# Side-chain changes in a nanobody against a HipA N-terminal domain-containing protein

The target is a HipA N-terminal domain-containing protein from Gammaproteobacteria.

Target sequence: MVKQLRVLMNGESVGLFTKEPSGAHSFQYGEDWLNSNKSRPISLSIPLRREPYRGDIVINFFDNLLPDNPQVRDRIVARYGAKTKQPFDLLEKIGRDSVGAITLIPEGEPIPEFKGIIATELSLIK

Starting nanobody binder, numbered sequentially along the chain: EVQLVESGGGLVQPGGSLRLSCAASGRIVNLNAVGWYRQAPGKGRELVAGINVRRNKIGYADSVKGRFTISRDNAKNTLYLQMNSLRPEDTAVYYCAFELRRPIGILYELVIYWGQGTLVTVSS

Predicted structure:
């Protein structure tokens, strides 16, 4: 079964992080993001382009969002019920609650809309 | 917080060389990656050369391999791009970028700082 996390940057959808049944990982920027005047890469290592990124470049980016200490990752697994310490499995459980630039929302779960009063007010409060 | 100032751009004939410098100032902690991007008229900003600091890997765009060399002076927080055998298609504004890894709650975020750019024109 293909599993996906929607990648949001400051509340705007920028792309999809995908885990395939084979265990392969990919990231692809969304067309709306690529066409946006606000578009920017999520990482210097992942420039804007239409084609998906695959392999270590993807895993390394998402690994950069996680604690380095393996004991801290073990505590996340135990507390939040992640399947493994791999980045996709950890971020599937804890990526929604980030208050930083990057938020990850599992496919099929509700995402905050920043088109309404709440989303506009968060943008303006800065 | 972090400011980047590029220098070394200019007008040069095809086949010539230029060396770009990027001086970084401010608080640089948890440096994750550094690189050079360029933007030609009517085109998007493209990666030219980069250093993944945490993983100690260097990469170049295919169009510049063998001609350009990225290097870094850690003591001076300065990034360089040596550009040899320049061609008219290398004409662009060149931007340096520093990417820092910053803690946020129980996660981290990547913050990218960009310079203002330095123009390189390759024309006979």
């Amino acid at each position: 079964m293909v599993k996906q996390l929607r990648v949001l940057m400051n509340g705007e959808s920028v792309g999809l992080f995908t885990k395939e049944p084979s265990g392969a990982h990919s990231f692809q920027y969304g067309e709306d993001w690529l066409n946006s005047n606000k578009s920017r890469p999520i990482s210097l290592s992942i420039p804007l382009r239409r084609e998906p990124y695959r392999g270590d470049i993807v895993i390394n980016f998402f690994d950069n969002l996680l604690p380095d200490n393996p004991q801290v990752r073990d505590r996340i697994v135990a507390r939040y019920g992640a399947k493994t310490k791999q980045p996709f499995d950890l971020l599937e459980k804890i990526g929604r609650d980030s208050v930083g630039a990057i938020t990850l929302i599992p496919e099929g779960e509700p995402i905050p809309e920043f088109k309404g009063i709440i989303a506009t007010e968060l943008s303006l409060i800065k | 917080e972090v400011q980047l100032v590029e220098s070394g751009g200019g007008l040069v004939q095809p086949g010539g060389s230029l060396r770009l410098s990027c001086a970084a100032s401010g608080r640089i902690v948890n440096l994750n990656a550094v690189g050079w991007y360029r933007q030609a008229p009517g085109k998007g900003r493209e990666l030219v050369a980069g250093i993944n600091v945490r993983r100690n890997k260097i990469g170049y765009a295919d169009s510049v391999k063998g001609r350009f060399t990225i290097s870094r002076d850690n003591a001076k927080n300065t990034l360089y791009l040596q550009m040899n055998s320049l061609r008219p298609e290398d004409t662009a504004v060149y931007y340096c970028a520093f990417e820092l890894r910053r803690p946020i709650g129980i996660l981290y975020e990547l913050v990218i700082y960009w310079g203002q750019g330095t123009l390189v024109t390759v024309s006979s």

All structures and effects on binding described here are computational predictions, not measurements.

## CDR1 and the middle of CDR3

Trial 1 makes the change V34L in CDR1, and our model estimates that binding is essentially unchanged. Valine and leucine both only graze target L44. The extra carbon creates no new contact, which suggests that this position is peripheral to the interface. The starting design remains the current lead.

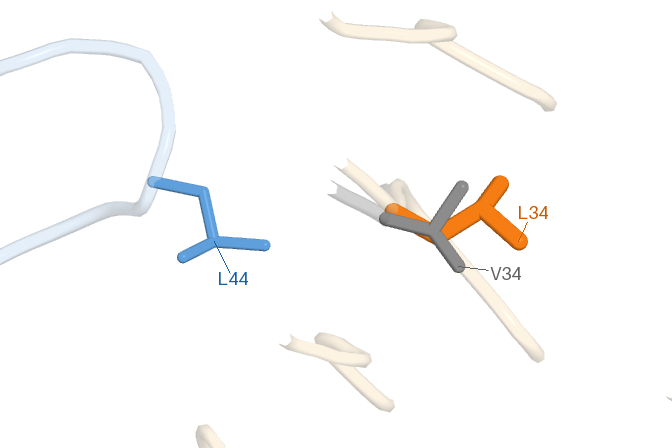
Binder change V34L beside target L44, with the old side chain in gray, the new one in orange and the target in blue. The close-ups each come from a single predicted structure, whose polar contacts are dashed; some don't hold up in repeat predictions, and the text doesn't count them.

Trial 2 pairs I104G with I106D in CDR3. Relative to the current lead, the predicted interaction is far weaker. In the lead, binder I104 rests against target V99 and G100, while binder I106 brushes target P67 and I94. Glycine removes a hydrophobic side chain, and aspartate brings a charge close to nonpolar groups. Either could be costly, but the variant cannot be placed reliably on the target, so its contacts are unknown. Neither change is kept.

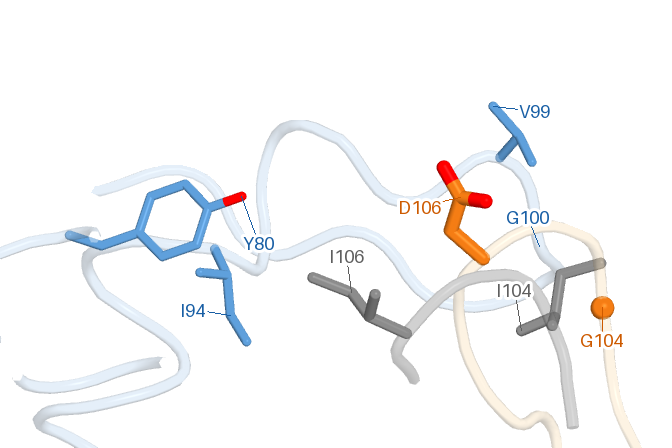
Binder changes I104G and I106D, laid onto the earlier design's pose, with target Y80, I94, V99 and G100.

Trial 3 combines G35L in CDR1 with L107V in CDR3, which greatly decreases the binder's predicted affinity. Binder G35 lies at the edge of contact with target L44, where a leucine may not have room. Binder L107 lies against target I94 and S98, which the shorter valine may struggle to reach. No dependable binding geometry emerges to separate these explanations, and both changes are discarded.

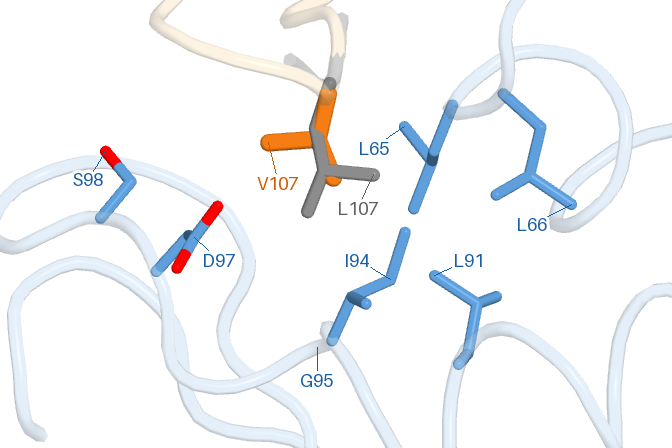
Binder change L107V among target L65, L66, L91, I94, G95, D97 and S98.

## CDR3 against the target's L44 and V99 loops

With I112W in trial 4, predicted binding weakens sharply. Binder I112, late in CDR3, sits against target S43 and L44. The same target leucine is also surrounded by binder A33, Y37, A97, E99 and W114, so a bulky indole plausibly overfills the space. The model finds no convincing arrangement of the complex, and isoleucine stays.

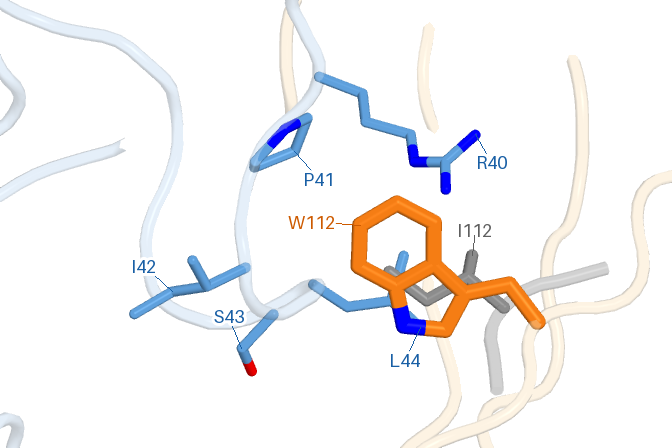
Binder change I112W beside target R40, P41, I42, S43 and L44.

Trial 5 places I104Y and L107S on the binder, and computed binding is far down on the current lead. The original side chains offer aliphatic surfaces to the target, I104 to V99 and G100, and L107 to I94 and S98. Tyrosine demands more room, whereas serine is small and polar and would probably leave target I94 less covered. The variant's position on the target is uncertain, and the loss cannot be assigned to either change. The lead is unaltered.

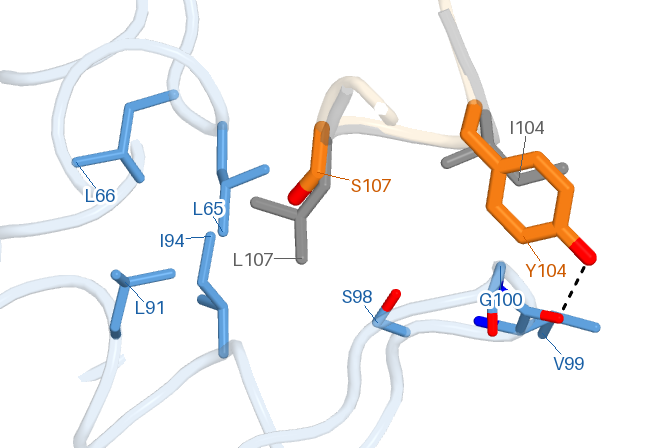
Binder changes I104Y and L107S with target L65, L66, L91, I94, S98, V99 and G100.

Trial 6 tests I112T, which our model estimates to diminish binding greatly. Threonine keeps the branched shape that isoleucine presents to target S43 and L44, but it is shorter and carries a hydroxyl. Lost nonpolar surface or a poorly satisfied polar group could be responsible, though there is no trustworthy structure in which to check. The change is dropped.

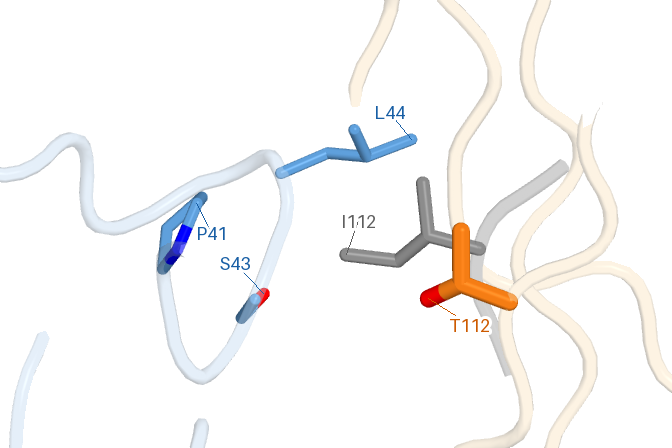
Binder change I112T next to target P41, S43 and L44.

Trial 7 introduces I112V. Compared with the current lead, it makes the predicted interaction much weaker. Valine is nonpolar and only one carbon smaller than isoleucine, yet it too leaves the binding mode unresolved. Since larger, smaller and more polar replacements all fare badly, the site beside target S43 and L44 appears to need a close steric fit. The contacts alone do not explain so large a penalty for so small a change. Binder I112 is retained.

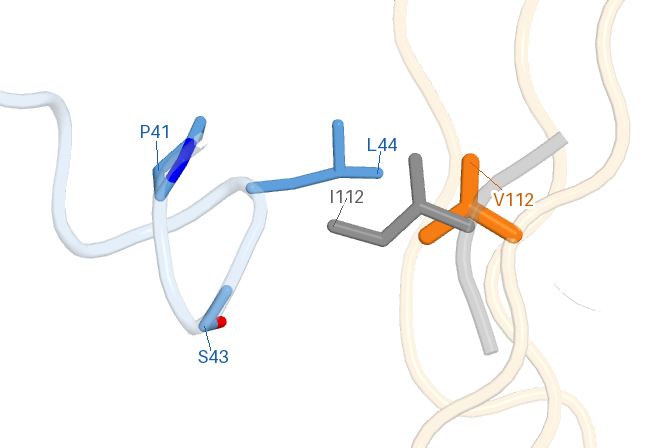
Binder change I112V next to target P41, S43 and L44.

## The target's F61–D68 segment and neighboring surfaces

Trial 8 joins R54N in CDR2 with E99L and Y108F in CDR3, and together they greatly lower the computed affinity. In the lead, binder R54 hydrogen-bonds to target N64 and forms a salt bridge with D68. Binder E99 hydrogen-bonds to target S43 and the backbone of L44. Binder Y108 lies along target L65, L66 and P67, with a backbone-to-backbone hydrogen bond to L65.

Asparagine cannot form the salt bridge, and the leucine side chain cannot form hydrogen bonds, while phenylalanine removes only a hydroxyl. The loss of polar contacts is therefore a reasonable suspect, but no change is isolated and the complex cannot be modelled with confidence. All three are set aside.

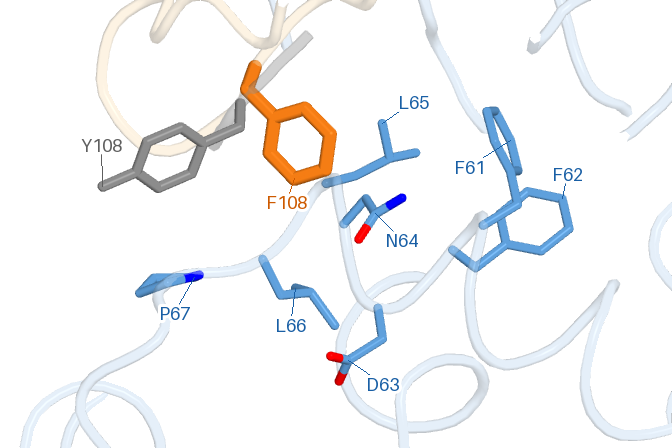
Binder change Y108F, laid onto the earlier design's pose, beside target residues F61 through P67.

With L107M and L110M in trial 9, predicted binding improves. Binder L107 touches target I94 and S98, whereas M107 touches the helical target residues L91 and I94. Methionine is longer and more flexible than leucine, and seems able to reach further into this hydrophobic patch. At binder position 110, methionine keeps the contact with target F61 but gives up that with N64. The new reach to target L91 is the more obvious explanation, although the pair is tested only together. Both changes are carried forward in a new lead.

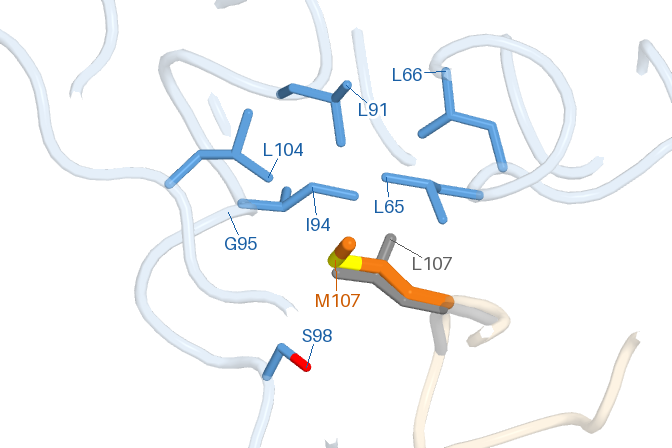
Binder change L107M among target L65, L66, L91, I94, G95, S98 and L104.

Trial 10 puts R54S, I104M and I106F on the binder, and modelled binding is down against the current lead. Binder S54 has no persistent contact with the target, so the salt bridge from R54 to target D68 disappears. Binder M104 meets target V99 and G100 just as isoleucine does, while F106 exchanges target I94 for I76. Elsewhere, binder E109 gains contact with target G100, but binder M107 loses target L91. The missing salt bridge and the rearranged hydrophobic patch could each account for the decline. This combination is not adopted.

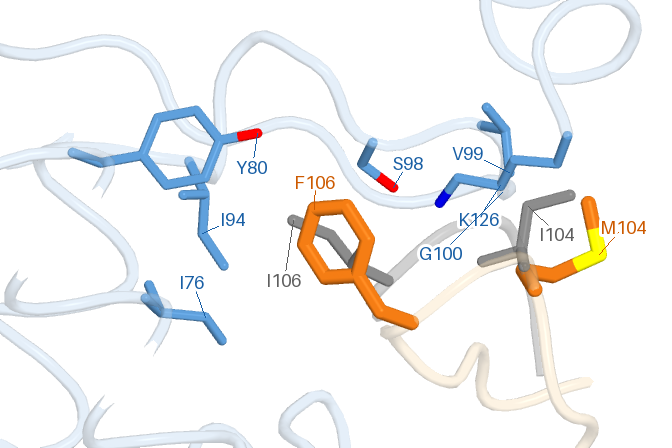
Binder changes I104M and I106F with target I76, Y80, I94, S98, V99, G100 and K126.

Trial 11 combines I104M, E109D and M110L, and our model estimates that they boost binding. Binder M104 again preserves the contacts with target V99 and G100. Binder D109 keeps the hydrogen bond that glutamate makes to the backbone of target A101, and now also nestles against G100 and A101, perhaps because the shorter side chain fits more snugly. Restoring leucine at binder position 110 recovers target N64 while holding F61.

All three changes enter the new lead, though their individual shares are unknown. The result also suggests that I104M is not the main cause of the decline in trial 10, and that the improved design does not depend on M110.

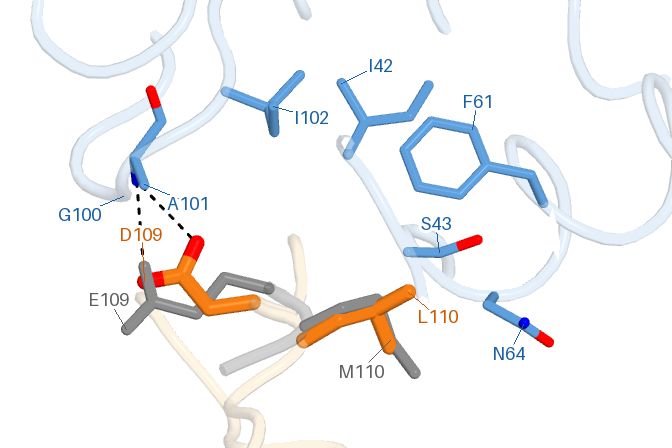
Binder changes E109D and M110L with target I42, S43, F61, N64, G100, A101 and I102.

## Around target D68 and binder positions 101–108

Trial 12 makes the change R54K. Relative to the current lead, the predicted interaction is neither appreciably stronger nor weaker. Binder K54 keeps the salt bridge to target D68 but lacks arginine's hydrogen bond to N64. Binder R55 also loses its hydrogen bond to target N64, and binder Y108 loses contact with target P67. In exchange, binder R102 hydrogen-bonds to the backbone of target A119, and binder M104 and D109 reach target I118 and T120, respectively.

Read alongside the variants carrying asparagine or serine here, both of which include other changes, this suggests that positive charge matters more than arginine's particular shape. The lead keeps R54.

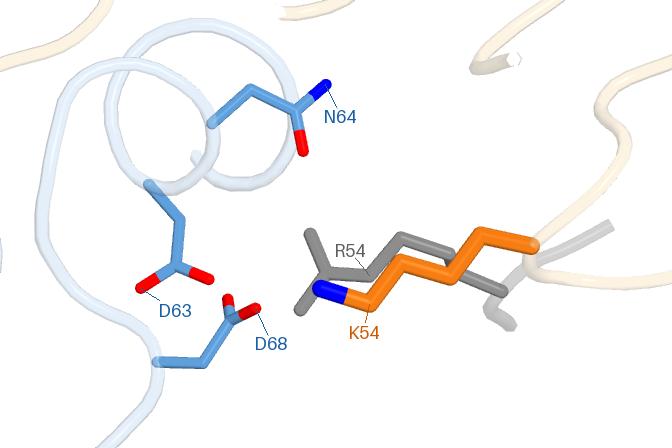
Binder change R54K near target D63, N64 and D68.

Within the binder's CDR3, the R101N change of trial 13 greatly decreases predicted affinity. Binder R101 lies against target N64, hydrogen-bonds to the backbones of N64 and L66, and forms a salt bridge with D68. Its long side chain and charged guanidinium group can serve these partners at once, which a short, neutral asparagine is unlikely to do. The variant has no well-defined placement on the target. Because this is a single change, it points directly to R101 as a likely anchor, and arginine stays.

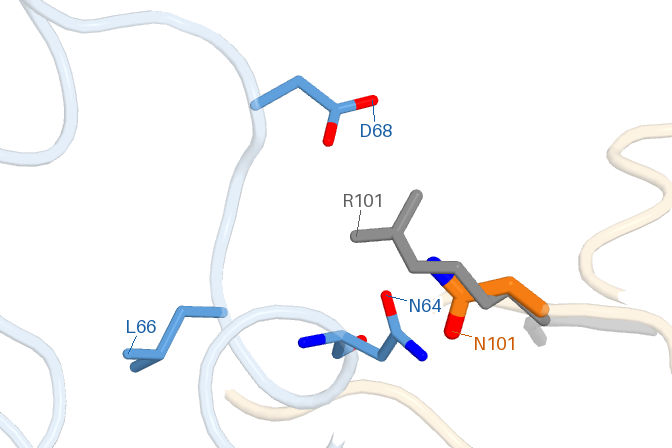
Binder change R101N, laid onto the earlier design's pose, with target N64, L66 and D68.

With M104L and Y108H in trial 14, computed binding weakens. Binder L104 still touches target V99 and G100. Binder H108 keeps the backbone hydrogen bond and the close contact with target L65, and adds a hydrogen bond to the backbone of L66, but no longer lies against L66 and P67. Binder M107 gains contact with target L65. The smaller, more polar ring may cover this nonpolar stretch less well than tyrosine, although M104L could also contribute. Neither change is carried forward.

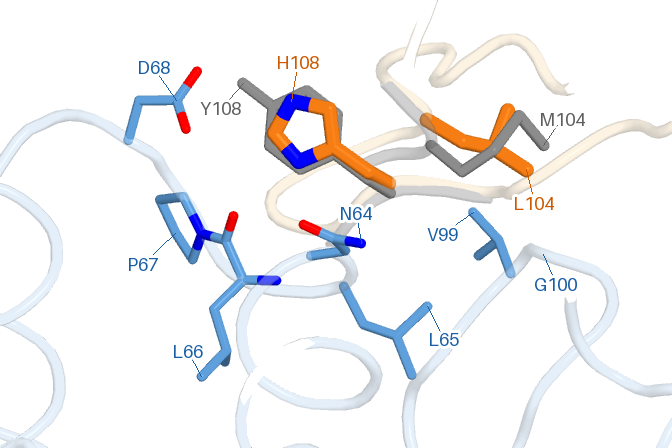
Binder changes M104L and Y108H with target N64, L65, L66, P67, D68, V99 and G100.

Trial 15 places P103K on the binder, and predicted binding is up on the current lead. Neither proline nor lysine makes lasting contact with the target, so the effect appears indirect. Binder R102 gains a hydrogen bond to the backbone of target A119, binder M104 reaches target I118, and binder I112 forms a backbone-to-backbone hydrogen bond with target T120. Binder Y108 loses contact with target P67.

Removing proline's backbone constraint may let CDR3 settle against the target's C-terminal segment. However, the contacts with target A119 and I118 also appear in trial 12 without a net benefit, so they are not a sufficient explanation. P103K is kept.

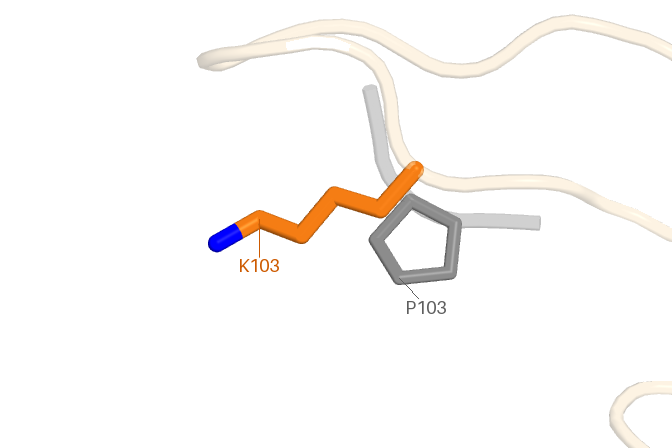
Binder change P103K, with no target residue close enough to be drawn.

## The interface as a whole

The best design overall is that of trial 15, which differs from the start by P103K, I104M, L107M and E109D. Its predicted binding is far better than that of the starting design, and its interface is modelled with confidence.

Final binder sequence: EVQLVESGGGLVQPGGSLRLSCAASGRIVNLNAVGWYRQAPGKGRELVAGINVRRNKIGYADSVKGRFTISRDNAKNTLYLQMNSLRPEDTAVYYCAFELRRKMGIMYDLVIYWGQGTLVTVSS

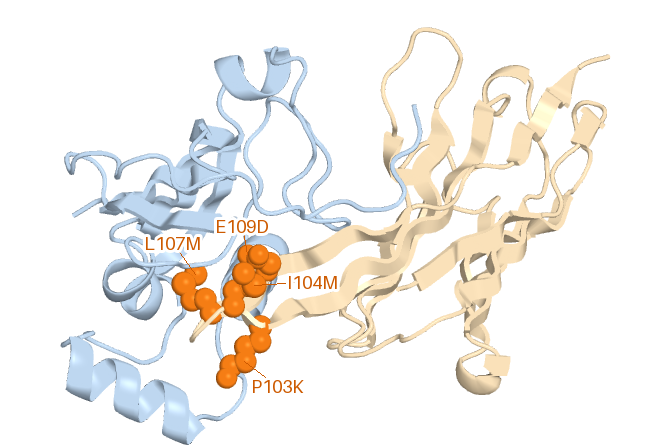
The whole final complex, with the target in pale blue, the binder in pale orange and side chains that differ from the start as orange spheres.

Around target N60–D68, the predictions favor long, positively charged side chains. Binder R101 has the clearest support, engaging target D68 and the neighboring backbone. Binder position 54 accepts arginine or lysine, and binder R55, though never varied, pairs with target D63. Short, neutral residues at binder positions 54 and 101 are best avoided.

The nonpolar surfaces appear to call for well-matched hydrophobic side chains. The predictions favor binder I112 against target S43 and L44, and reject tryptophan, threonine and valine there. The best design also places M107 against target L91 and I94, I106 against I94, M104 over V99 and G100, Y108 along L65 and L66, and L110 against F61. Variants that shorten these binder residues substantially or make them more polar fare worse, although those changes are tested only in combination.

Finally, the favored design satisfies exposed target backbone: binder Y37 and E99 bond to target L44, binder D109 to target A101, and binder R102, I112 and W114 to the target's A119–L122 stretch. The predictions favor preserving these hydrogen bonds, with lysine rather than proline at binder position 103, even though that residue does not itself contact the target.